User: A proline stands at the heart of this site, a rigid, greasy residue with acidic and polar neighbours on one side and a hydrophobic helix on the other. The target is sophorolipid acetyltransferase from Starmerella bombicola, and the binder is a nanobody. Here are the starting sequences, each numbered straight along its chain.
Target: MVVNSSKDPQNKGMTPRKEIDQEMVSWAKKNLKNTPGNENYEKMVSGVPYNPYDPDLMFRALATSEKVREFNTIASESRTFESNHAAYIKKVEILKDTFGQTKDIVWLTAPFSVDFGFNISVGEHFYANFNVCFLDSAPIIFGDEVIVGPNTTFVTATHPISPEKRARRIVYALPIKVGNNVWIGANVTVLPGVTIGDGSTIAAGAVVREDVPPRTVVGGVPARILKHIPEEDPDEAEGEELEFLLPVEMNVNTANQKV
Starting nanobody: QVQLQESGGGLVQPGGSLRLSCIASGRTLDDFVLGWFRQVPGKERTFVSGIIWIDGDTYYVNSVKGRFTISRDRAKNTVYLQMNSLKPEDTAVYYCAAVDMFTREGYWGQGTQVTVSS
What holds them together at the outset?

Reply: Every structure and every change in binding discussed here is computed; none has been measured. In the starting model, the binder's Val33, Phe47, Ile52 and Tyr59 surround the target's Pro55. The binder's Val99 reaches the target's Met58, Phe59 and Leu62, while its Arg104 forms a salt bridge with the target's Asp115. This design is the first reference.

User: In what direction, if any, would glycine 106 to glutamine, in CDR3, move binding to the target?

Reply: No direction; predicted binding stays about level, and the reference is kept. Gly106 only grazes the target's Leu62, whereas Gln106 rests against it. The model also loses the Arg104 salt bridge with the target's Asp115, so the new contact may be offset by that loss.

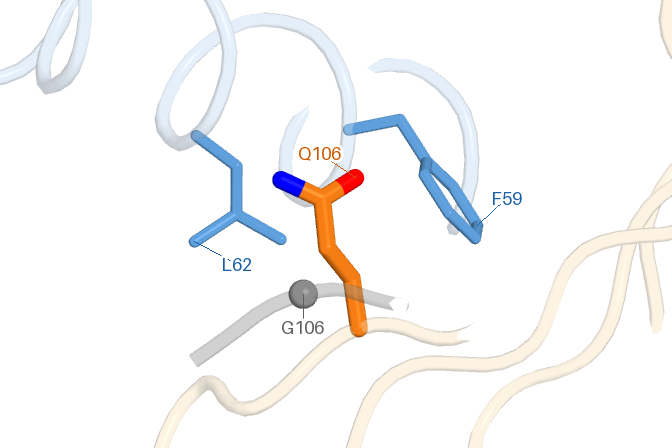
Glycine 106 to glutamine beside the target's Phe59 and Leu62, with the old side chain gray, the new one orange and the target's residues blue. In every panel, a dashed line is a polar contact in that particular model; the text counts only contacts that most of the models share.

User: Take valine 33 to glycine and glycine 35 to leucine in CDR1, with phenylalanine 102 to isoleucine in CDR3. Does this mutant weaken binding?

Reply: Yes, it does, by a large predicted margin, so the reference stays. Val33 lies against the target's Pro55, while Gly35 and Phe102 make only slight contact with Phe59 and Tyr53. The mutant has no reliably modelled placement, so its new contacts can't be read. Glycine's lack of a side chain at 33 probably costs hydrophobic contact, but the three mutations aren't separated.

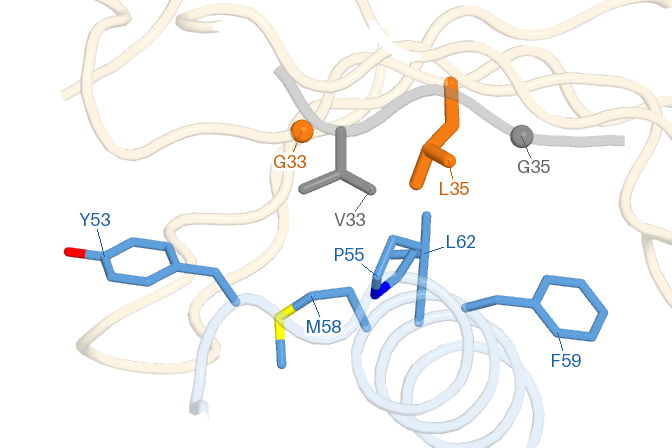
Valine 33 to glycine and glycine 35 to leucine, near the target's Tyr53, Pro55, Met58, Phe59 and Leu62.

User: Next come isoleucine 52 to arginine in CDR2, and methionine 101 to phenylalanine with threonine 103 to serine in CDR3. Does that mutant lose or gain affinity relative to the reference?

Reply: It loses affinity, and the predicted drop is large; the reference is unchanged. Ile52 sits against the target's Tyr53 and Pro55, Met101 touches Tyr53, and Thr103 has no lasting contact. Again the model gives no dependable pose. A charged arginine probably suits that hydrophobic spot poorly, though the blame can't be assigned to one mutation.

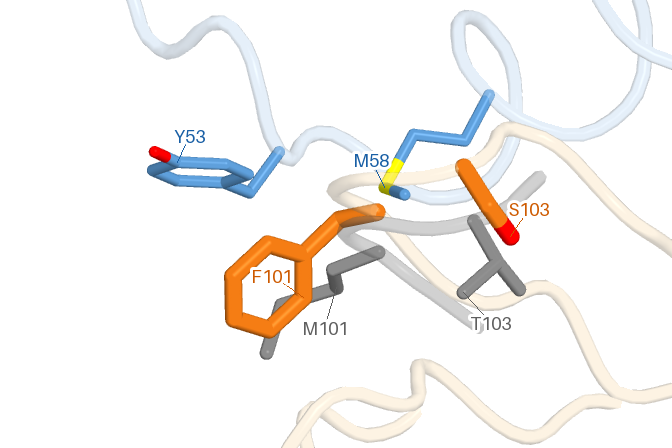
Methionine 101 to phenylalanine and threonine 103 to serine, near the target's Tyr53 and Met58.

User: In what direction, if any, would valine 33 to glycine, tyrosine 59 to phenylalanine, valine 99 to serine and arginine 104 to glutamine together move binding?

Reply: Downward, and far down by prediction, so the reference holds. Gly33 now merely brushes Pro55 and Met58, Ser99 keeps Phe59 but gives up Met58 and Leu62, and Gln104 lacks the salt bridge with Asp115. Phe59 loses tyrosine's hydrogen bond to the target's Asn51 but still packs there, and on Asn40, Asp54 and Pro55. A new salt bridge from the binder's Lys65 to the target's Glu39 doesn't rescue the mutant. Lost hydrophobic surface at 33 and 99 is a likely contributor, not a proven one.

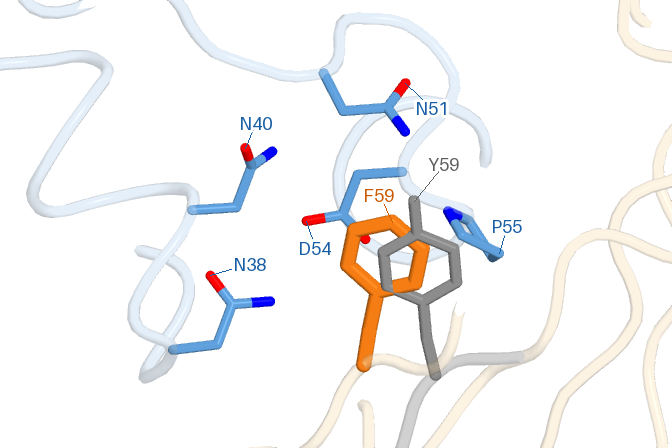
Tyrosine 59 to phenylalanine, with the target's Asn38, Asn40, Asn51, Asp54 and Pro55.

User: Does leucine 34 to methionine, in CDR1, weaken binding?

Reply: No, predicted binding looks essentially unaffected, and the reference remains. Leu34 lightly touches the target's Phe59; Met34 lightly touches both Phe59 and Pro55. One hydrophobic side chain replaces another at the edge of the contact, which may be why so little changes.

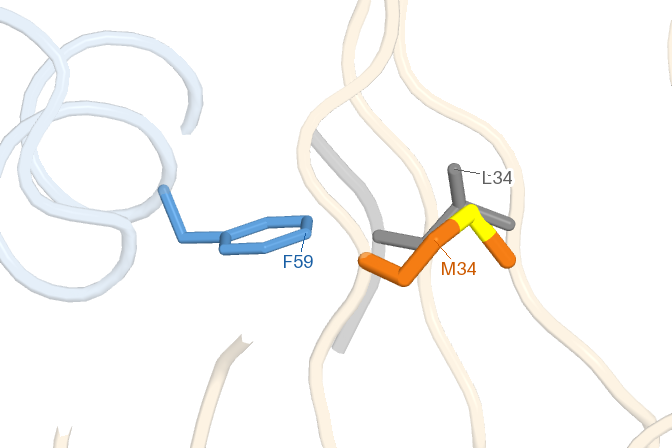
Leucine 34 to methionine beside the target's Phe59.

User: Now tyrosine 59 to phenylalanine returns, joined by alanine 97 to proline, valine 99 to leucine and phenylalanine 102 to leucine. Does this mutant lose or gain affinity?

Reply: It gains affinity in the prediction, and all four mutations carry forward as the new reference. Phe59 keeps its packing on Asn51, Asp54 and Pro55 without tyrosine's hydrogen bond. Pro97 still meets the target's Phe59, and Leu99 still covers Met58, Phe59 and Leu62. Leu102 loses a faint touch on Tyr53, and the Arg104 salt bridge disappears. Meanwhile, Val33 reaches Met58, and the backbone of the binder's Asn62 bonds to that of the target's Gly37. Extra hydrophobic contact may outweigh the lost polar ones, but no single mutation earns the credit.

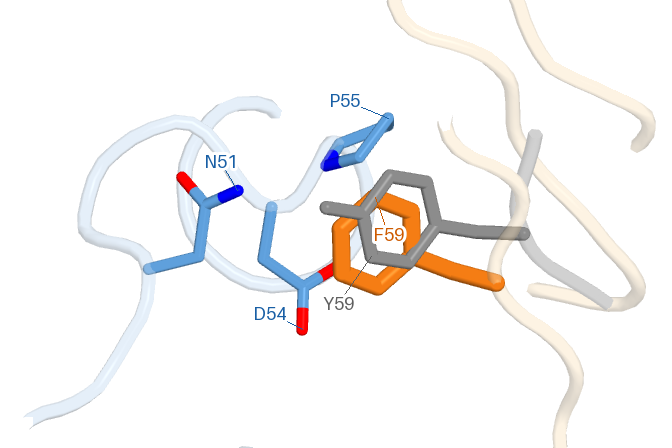
Tyrosine 59 to phenylalanine, with the target's Asn51, Asp54 and Pro55.

User: In what direction, if any, would glycine 106 to glutamine move binding in this new reference?

Reply: Upward, by prediction, and Gln106 joins the reference. As before, glutamine packs on the target's Leu62 where glycine barely reached it. Arg104 gives up its packing on Met58. Here there is no Asp115 salt bridge left to lose, which may explain why the same mutation fares better than it did in the starting design.

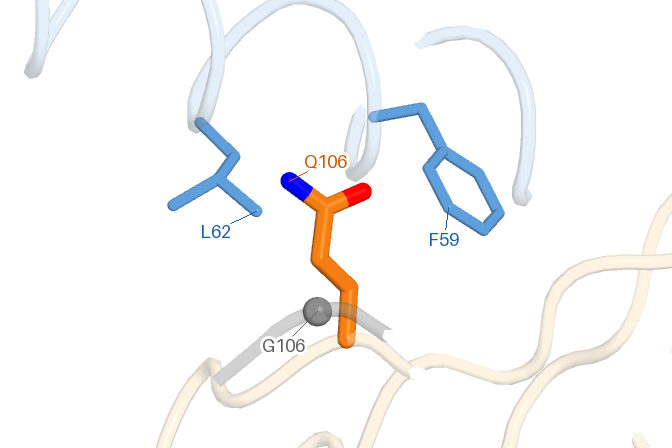
Glycine 106 to glutamine, with the target's Phe59 and Leu62.

User: Does combining leucine 34 to tyrosine, phenylalanine 59 to leucine and leucine 99 to tyrosine weaken binding?

Reply: Yes, it does, and the predicted loss is large; the reference stands. Phe59 had packed on the target's Asn40, Asn51, Asp54 and Pro55, Leu99 on Met58 and Phe59, and Leu34 had just touched Pro55. No trustworthy pose replaces these contacts. Losing the aromatic ring at 59 may matter, but the bulkier tyrosines could contribute too.

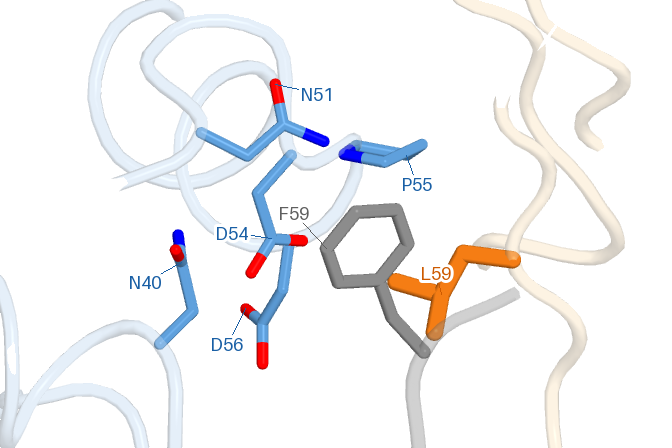
Phenylalanine 59 to leucine, with the target's Asn40, Asn51, Asp54, Pro55 and Asp56.

User: What about glycine 50 to tyrosine, isoleucine 52 to leucine, phenylalanine 59 to tryptophan and leucine 99 to valine? Does the mutant lose or gain affinity?

Reply: It loses affinity, heavily by prediction, so the reference is retained. Gly50 skims Pro55, Ile52 packs on Tyr53, and positions 59 and 99 hold the contacts just described. The mutant's own pose is unreliable. Added bulk at 50 and 59 may crowd the site, though the group offers no way to tell which mutation does the harm.

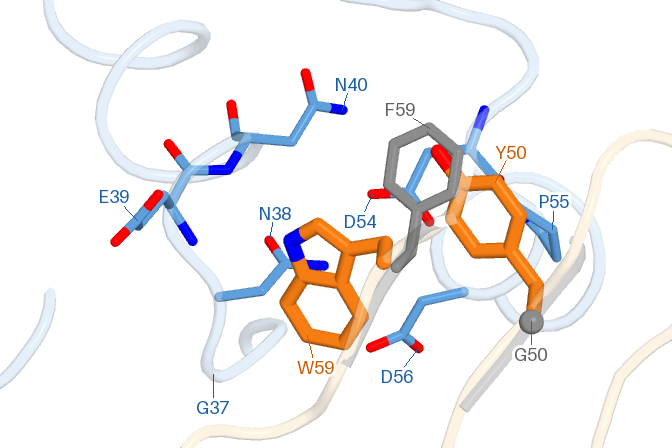
Phenylalanine 59 to tryptophan and glycine 50 to tyrosine, laid onto the earlier design's pose, with the target's Gly37, Asn38, Glu39, Asn40, Asp54, Pro55 and Asp56.

User: In what direction, if any, would glycine 35 to arginine, glycine 50 to tyrosine and isoleucine 51 to histidine move binding?

Reply: Downward, with a large predicted loss, and the reference doesn't change. All three original residues make only light contact, Gly35 with the target's Phe59 and the other two with Pro55. The replacements leave no dependable pose. Large or polar side chains may not fit where small or hydrophobic ones sat, but their effects remain entangled.

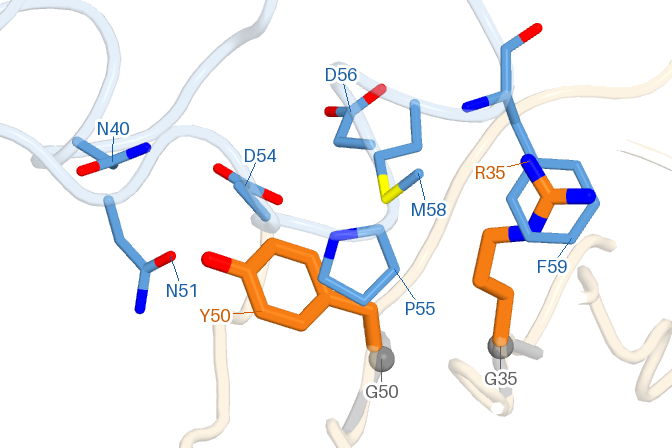
Glycine 50 to tyrosine and glycine 35 to arginine, laid onto the earlier design's pose, with the target's Asn40, Asn51, Asp54, Pro55, Asp56, Met58 and Phe59.

User: Does phenylalanine 59 to valine, on its own, weaken binding?

Reply: Yes, it does, and strongly in the prediction; the reference keeps Phe59. That residue packs on the target's Asn40, Asn51, Asp54 and Pro55, and the valine mutant has no confident placement. With nothing else altered, the loss belongs to this mutation. Valine is smaller and has no aromatic ring, so it probably can't cover the same surface.

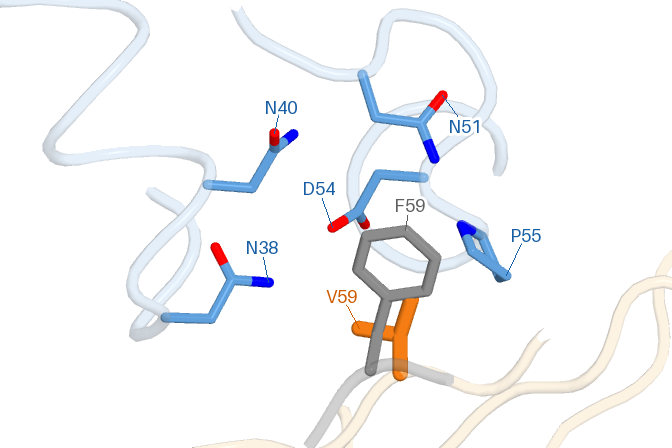
Phenylalanine 59 to valine, with the target's Asn38, Asn40, Asn51, Asp54 and Pro55.

User: Consider glycine 35 to asparagine, glycine 50 to isoleucine, phenylalanine 59 to tyrosine and arginine 104 to histidine. Does this mutant lose or gain affinity relative to the reference?

Reply: It loses affinity, again by a wide predicted margin, and the reference stays put. Gly35 and Gly50 lightly touch Phe59 and Pro55, and Arg104 brushes the target's Met58 and Leu62. No reliable pose shows what follows. Tyrosine occupied position 59 in the starting design, so it is not an obvious culprit; side chains added at the two glycines may be, but that is untested separately.

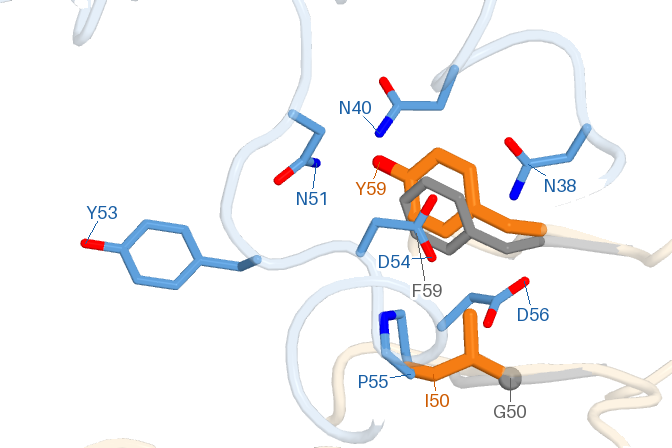
Phenylalanine 59 to tyrosine and glycine 50 to isoleucine, laid onto the earlier design's pose, with the target's Asn38, Asn40, Asn51, Tyr53, Asp54, Pro55 and Asp56.

User: In what direction, if any, would leucine 34 to valine, proline 97 to alanine and alanine 98 to valine move binding?

Reply: Upward, by prediction, and all three enter the reference. Their direct contacts hardly change: Val34 still grazes Pro55, Ala97 still packs on the target's Phe59, and Val98 still touches Phe59 lightly. Arg104 newly packs on Leu62. These contacts don't clearly explain the gain, and it can't be pinned on one mutation.

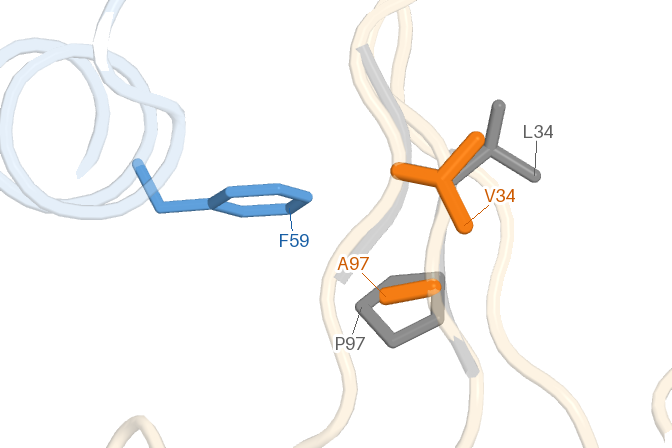
Proline 97 to alanine and leucine 34 to valine, near the target's Phe59.

User: Does phenylalanine 59 to methionine weaken binding?

Reply: Yes, it does, with a large predicted loss, so Phe59 remains. Met59 still packs on Asp54 and Pro55 but loses Asn51, and Arg104 no longer packs on Leu62. The binder's Glu44 also comes near the target's Asp97, a pairing of like charges. Methionine is hydrophobic but not aromatic, which suggests that greasiness alone is not enough here.

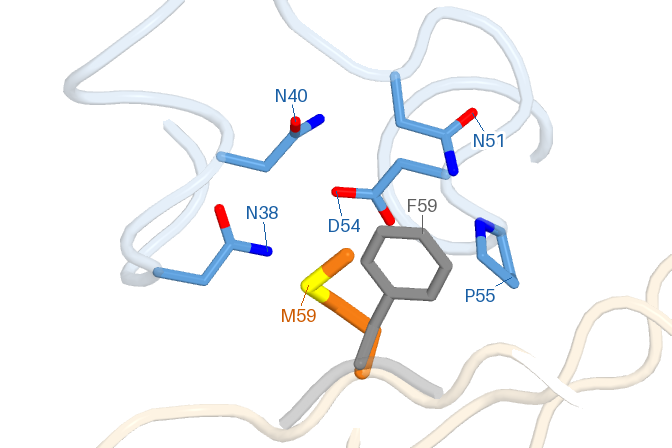
Phenylalanine 59 to methionine, with the target's Asn38, Asn40, Asn51, Asp54 and Pro55.

User: Which design is best overall, then?

Reply: It is the reference that last gained Val34, Ala97 and Val98, and it is predicted to bind far better than the starting design.
Final nanobody: QVQLQESGGGLVQPGGSLRLSCIASGRTLDDFVVGWFRQVPGKERTFVSGIIWIDGDTFYVNSVKGRFTISRDRAKNTVYLQMNSLKPEDTAVYYCAVLDMLTREQYWGQGTQVTVSS

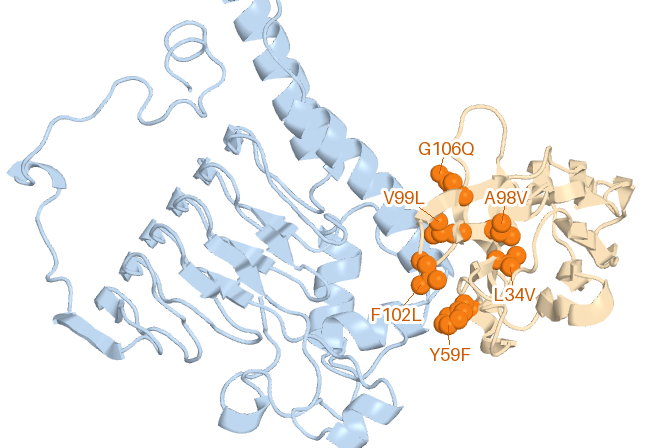
The whole final complex, with the target pale blue, the binder pale orange and the side chains that differ from the start shown as orange spheres.

User: What does this target want from a binder?

Reply: The predictions favor an aromatic side chain at binder position 59, against the target's Asn51, Asp54 and Pro55. Valine and methionine each fail there alone. Phenylalanine serves the best design and tyrosine the starting one, but the two are never compared in isolation; tryptophan was tried only in company.

Around that anchor, they favor hydrophobic side chains: valine at 33 and isoleucine at 52 near Pro55, and leucine at 99 against Met58 and Phe59. Glycine at 33, arginine at 52 and serine at 99 appear only in losing mutants, always alongside other mutations. Small residues at 35 and 50 look prudent, since every larger replacement belongs to a losing group, though none was tested alone.

At the edges, polar side chains have a place. Gln106 packs on Leu62, with a benefit that depends on the rest of the design. In the final model, Asn62 hydrogen-bonds to Gly37, Lys65 pairs with Glu39, and Arg104 bonds to the backbone of Ala61. What to avoid, then, is losing the ring at 59, and, more tentatively, putting charge or extra bulk into the hydrophobic centre. Whether any of these designs really binds is still unknown.